Student: The target is a winged helix-turn-helix domain-containing protein from Baekduia: MKDLLNSHRRDTRMGEHEDVWSGPGSMLDPDFLSALGHPARLQALVLFEQRPASARELAALVDLSPSATLYHVRKLRDAGLIEQVDSRQRRAFVERVWRTSTTGWADVERMLTDVAARTP

The starting binder is a nanobody: QVQLVESGGGSVQAGGSLRLSCAASGVTDDFLVMGWFRQAPGKQREFVAAIMVVIDRIYYADSVKGRFTITRDNAKNTMYLQMDSLKPEDTAVYYCNAMRVPDESTANVYWGQGTQVTVSS

The two are predicted to dock like this:
Amino acid sequence: MKDLLNSHRRDTRMGEHEDVWSGPGSMLDPDFLSALGHPARLQALVLFEQRPASARELAALVDLSPSATLYHVRKLRDAGLIEQVDSRQRRAFVERVWRTSTTGWADVERMLTDVAARTP
Amino acid sequence: QVQLVESGGGSVQAGGSLRLSCAASGVTDDFLVMGWFRQAPGKQREFVAAIMVVIDRIYYADSVKGRFTITRDNAKNTMYLQMDSLKPEDTAVYYCNAMRVPDESTANVYWGQGTQVTVSS
């Protein structure tokens, strides 16, 4: 499910030192930035780094519905932050097994470096 | 309304130590990252250290690894930078920073006003 709201919130006097990042020229694409913006997805990245797991196993740990958990897993996959490393045959479906991408945390470090370059 | 206020800057001799503090106020419970940046005269602002708040994952610039330590006191909404073994090259204005992603397509980046650190030979 794709967020179609593409707004730039440029009218803010809150925090004179606030910058809004969006659109072309960002060092990271919007899907990467958005994927980091939810506590459950951050917790999932830590879990999938420690051991490969399925979305079902994630749902049990983060107190979310199965549909919400699948949404978060898809957001992480589409951002390149997790990758499929195995699958398990179940009666009616194939259960996918995920791990955190080896490059995902390096991309966060690069984001931090690029924040510095956006000086007013 | 978010405000970040740094304190703890000053002058020290090389080899000395300082501890910077950053107190955050306003709506602060949804930060993705809090961190420290610095800018020396005539140079671009550069990354120093950061913490991903929810998961306590910490990053340091190579130039400060082993000398600087970032910590956070969640109860006081305050972040610290312990700076040990200071060098003249560490002389800069140090800025506290925070980032949040309030929707799926944008990030808000907040800066403090900065605190001067001067390390003399």

Tutor: All structures and binding effects here are computed predictions, not laboratory measurements.

Student: Numbering each chain sequentially, does Y110F in the binder impair binding?

Tutor: No, predicted binding is left intact. In CDR3, Y110 rests against target E18, whereas phenylalanine finds no steady partner and the pose shifts. That contact seems dispensable. The starting sequence remains the template, the best design so far.

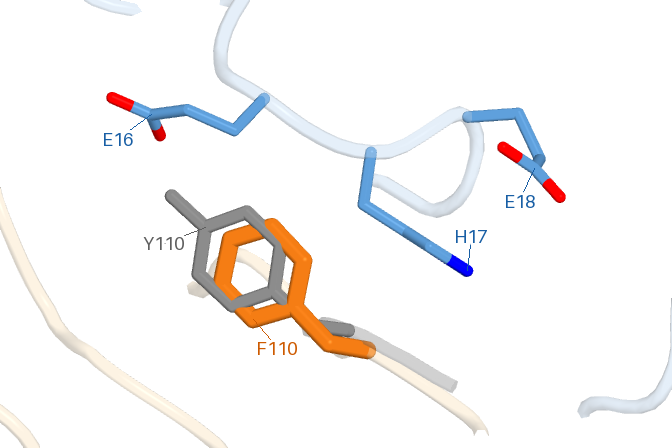
Y110F near target E16, H17 and E18, with the old side chain gray, the new one orange and target residues blue. Here and below, any dashes link polar atoms that lie close in one sampled model; only those that persist from model to model count as bonds in the text.

Student: Predict the consequence of L32F for target engagement.

Tutor: Probably stronger engagement. This CDR1 residue keeps target L36 and trades L42 for G37. Glycine has no side chain, so it may leave room for a flat ring to lie against the helix. Binder E104 also gains a salt bridge to target R41. L32F enters the template.

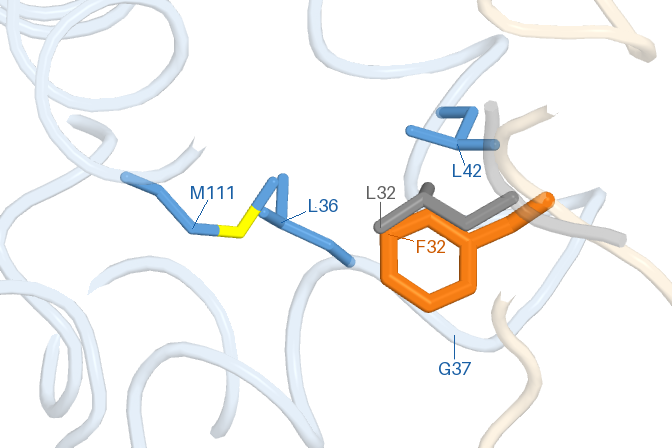
L32F beside target L36, G37, L42 and M111.

Student: Does the Y59F variant still hold onto the target as well as before?

Tutor: Yes, and it is predicted to hold even better. The CDR2 ring keeps target V108, E109 and L112 and adds W105. Shedding the hydroxyl plausibly suits this largely nonpolar patch. Y59F is carried forward.

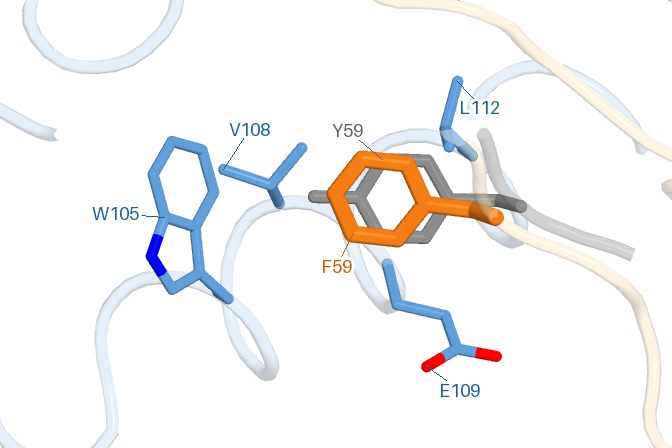
Y59F among target W105, V108, E109 and L112.

Student: Is binding gained or reduced with V101A/Y110F?

Tutor: Gained, in the prediction. In CDR3, V101 lies against target S34 and G37, which alanine only grazes, and position 110 again lets go of target E18. The pose shifts, bringing binder M99 onto target L33 and binder P102 onto target P30 and L33. A smaller residue may let the loop settle, but V101A never appears alone, so the credit stays with the pair. Both join the template.

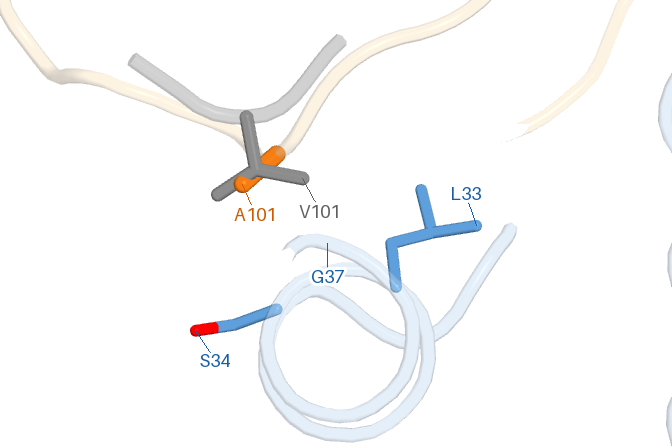
V101A next to target L33, S34 and G37.

Student: Can you tell me whether binding gets worse or better with V54A/V109Q?

Tutor: Most likely neither, as modelled. In CDR2, alanine keeps target P39 but gives up L42 and Q43. In CDR3, V109 has no steady partner, and glutamine merely brushes target L28 and V115. The template stays.

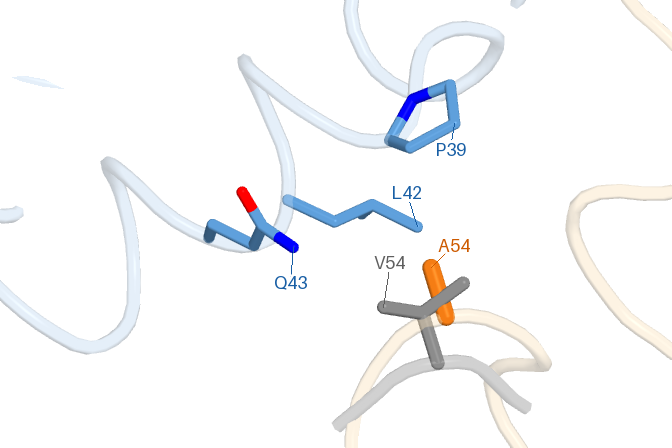
V54A facing target P39, L42 and Q43.

Student: In short, what is the expected effect of V54A alone?

Tutor: It is expected to have essentially no effect. Alanine still reaches target P39 and L42, losing Q43, so valine's extra bulk appears to add little. The template keeps V54.

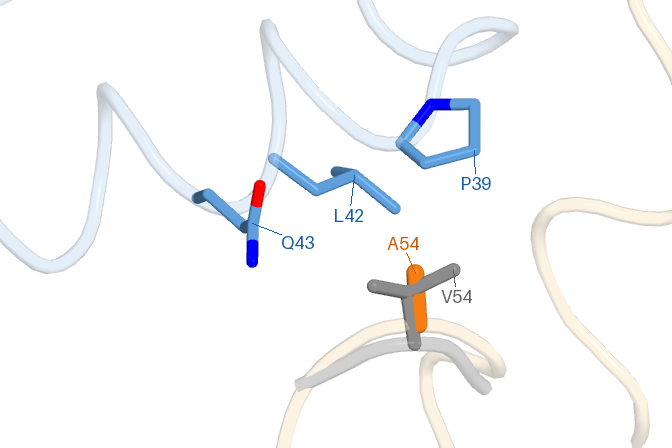
V54A with target P39, L42 and Q43.

Student: Does R57K/M99F impair binding?

Tutor: Yes, predicted binding is severely impaired. In CDR2, lysine preserves arginine's salt bridge to target E49 and its contact with W105. In CDR3, position 99 keeps target M111 and V115 but exchanges L33 for L112. A rigid ring may fit less well than flexible methionine, though either replacement could be responsible. Neither is kept.

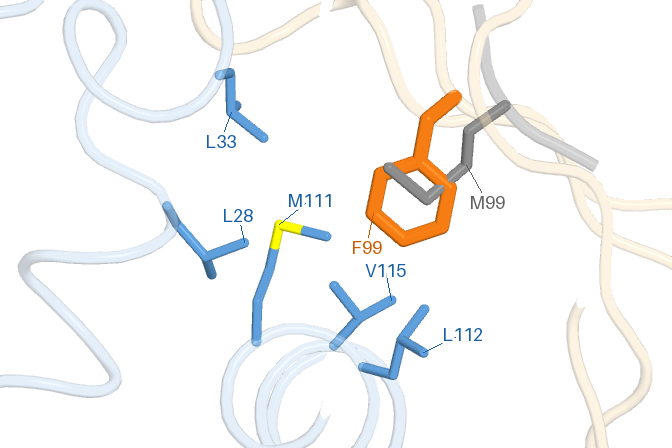
M99F amid target L28, L33, M111, L112 and V115.

Student: What consequence do you predict for engagement with F32W?

Tutor: Probably weaker engagement. In the template, F32 touches target L36, G37 and M111. Tryptophan adds a hydrogen bond to the L36 backbone but leaves G37, and in the shifted pose binder M99 loses target L33 and M111. The larger ring may disturb the neighboring packing, so F32 stays.

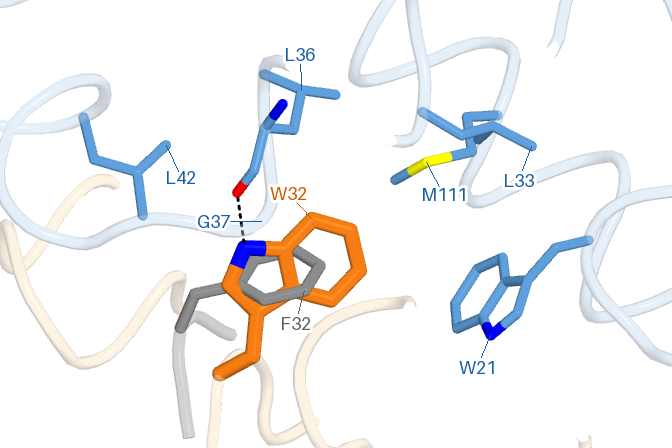
F32W with target L33, L36, G37 and M111 nearby.

Student: Does the V54A/N108E variant hold on as well as the template?

Tutor: Yes, about as well, by prediction. Alanine again keeps only target P39. In CDR3, N108 skims target L33, whereas glutamate meets target K2 and L4, forming a salt bridge with K2. The pose shifts, and binder M99 and P102 leave target L33, so gains and losses may cancel. The template is unchanged.

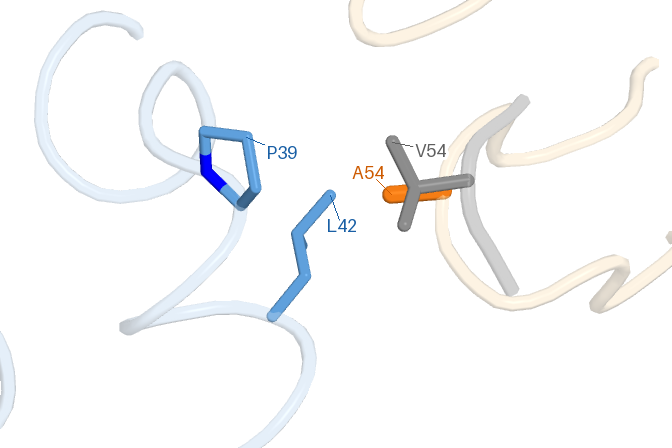
V54A by target P39 and L42, with the old binder laid onto the new pose.

Student: Is binding gained or reduced with A50T?

Tutor: Sharply reduced, in the model. Either side chain at this CDR2 position touches target L112, so that contact doesn't explain it. Elsewhere, binder F37 loses target V115, and binder R45 loses its hydrogen bond to the backbone of target A116. Perhaps branched, polar threonine fits poorly in a tight nonpolar spot. A50 remains.

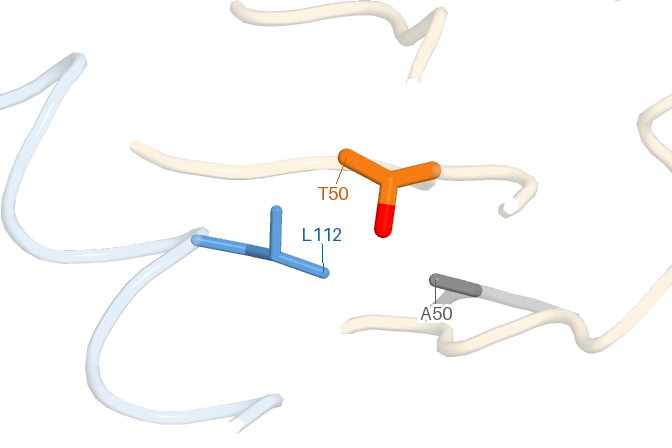
A50T opposite target L112.

Student: Does binding get worse or better with N97L?

Tutor: Most likely neither, the prediction suggests. At the base of CDR3, both asparagine and leucine hardly reach target V115, so a greasier side chain seems to have little to bury. It is not adopted. The bond from binder R45 to target A116 disappears here too, so its loss alone is unlikely to explain A50T.

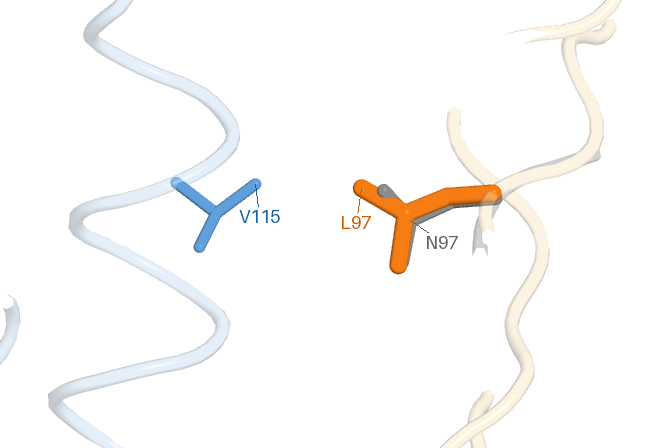
N97L near target V115.

Student: Briefly, what is the expected effect of F59Y/P102Y?

Tutor: It is expected to diminish binding greatly. Y59 retains phenylalanine's contacts and adds a hydrogen bond to the backbone of target W105. In CDR3, P102 nestles against target P30, L33 and S34, while tyrosine makes no lasting contact and the pose moves. Undoing the earlier gain at 59 and losing a loop-stiffening proline may both contribute. The pair is dropped.

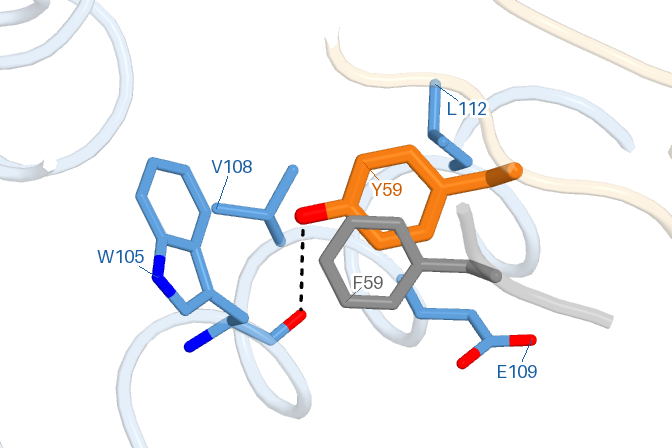
F59Y alongside target W105, V108, E109 and L112.

Student: Does I55W/V109E impair binding?

Tutor: Yes, modelled binding is badly impaired. I55 in CDR2 fits among target L42, Q43, V46 and W105, and tryptophan retains only V46 and W105. Binder E109 forms a salt bridge with target R118 where valine has no stable contact, but binder M99 loses target L33 and M111. Lost packing may outweigh the charge pair, though the replacements can't be judged separately here. The template stands.

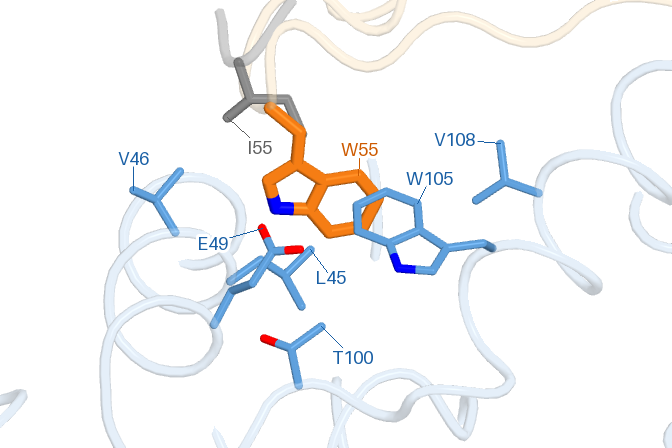
I55W near target L45, V46, E49 and W105, with the old binder laid onto the new pose.

Student: Predict how M99W affects engagement.

Tutor: Probably weaker engagement. Like phenylalanine at this CDR3 position, tryptophan keeps target M111 and V115 and swaps L33 for L112. The pose shifts, and binder P102 loses target P30. Flexible methionine seems better able to span this surface, and it stays.

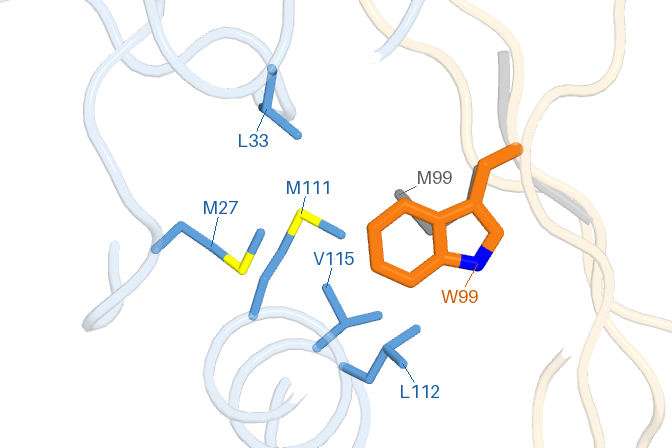
M99W amid target M27, L33, M111, L112 and V115.

Student: Does the I55F variant still hold onto the target as well as the template?

Tutor: No, it is predicted to hold on far less well. In CDR2, phenylalanine keeps target L42, Q43 and V46 but loses W105. Elsewhere, binder M52, M99 and P102 part from target V108, L33 and S34, respectively. Together with the I55W/V109E design, this suggests the site suits compact, branched isoleucine better than an aromatic ring. I55 is retained.

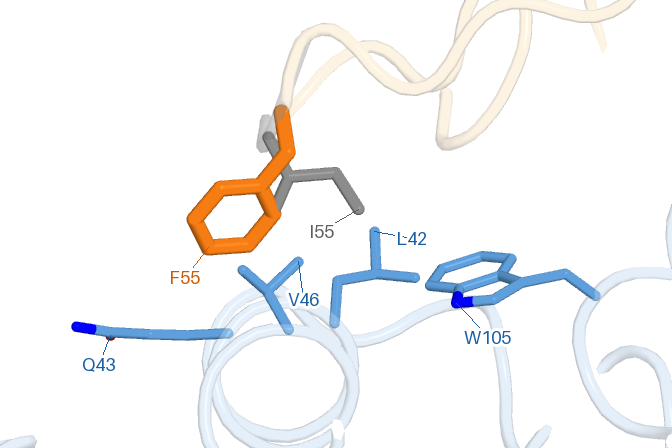
I55F among target L42, Q43, V46 and W105.

Student: Which design is best overall?

Tutor: The one carrying L32F/Y59F/V101A/Y110F, predicted to bind far better than the start, with a confidently modelled interface: QVQLVESGGGSVQAGGSLRLSCAASGVTDDFFVMGWFRQAPGKQREFVAAIMVVIDRIFYADSVKGRFTITRDNAKNTMYLQMDSLKPEDTAVYYCNAMRAPDESTANVFWGQGTQVTVSS

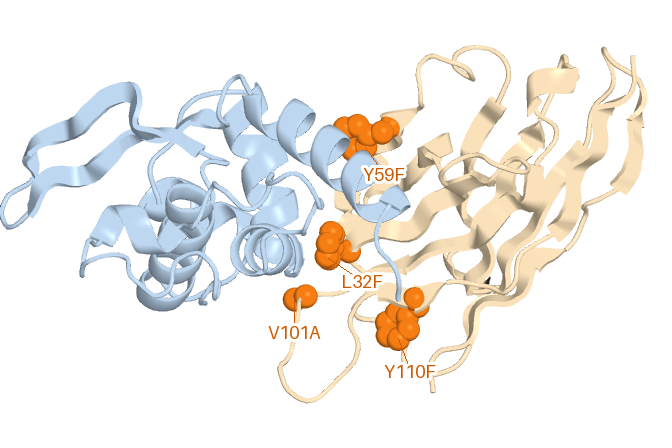
The final complex, with the target pale blue, the binder pale orange and side chains that differ from the start as orange spheres.

Student: What does this target want from a binder?

Tutor: The predictions favor close nonpolar packing across its helices. Binder F59 covers target W105, V108 and L112, with binder F47, A50 and M52 alongside, while framework F37 and W111 meet target V115. Binder F32 lies on target L36 and G37, and binder I55 sits among target L42, V46 and W105. In CDR3, flexible M99 links target L33 to M111 and V115, and binder P102, next to a small A101, meets target P30, L33 and S34. Polar support comes from binder R57 pairing with target E49 and binder R45 bonding to the target backbone.

On the binder, the predictions thus favor phenylalanine at 32 and 59, alanine at 50, isoleucine at 55, methionine at 99 and probably proline at 102. Positions 54, 97 and 110 tolerate the replacements tried. The predictions disfavor tryptophan at 32, threonine at 50 and aromatic rings at 55 or 99, and give no reason to trade snug packing for a new hydrogen bond or salt bridge.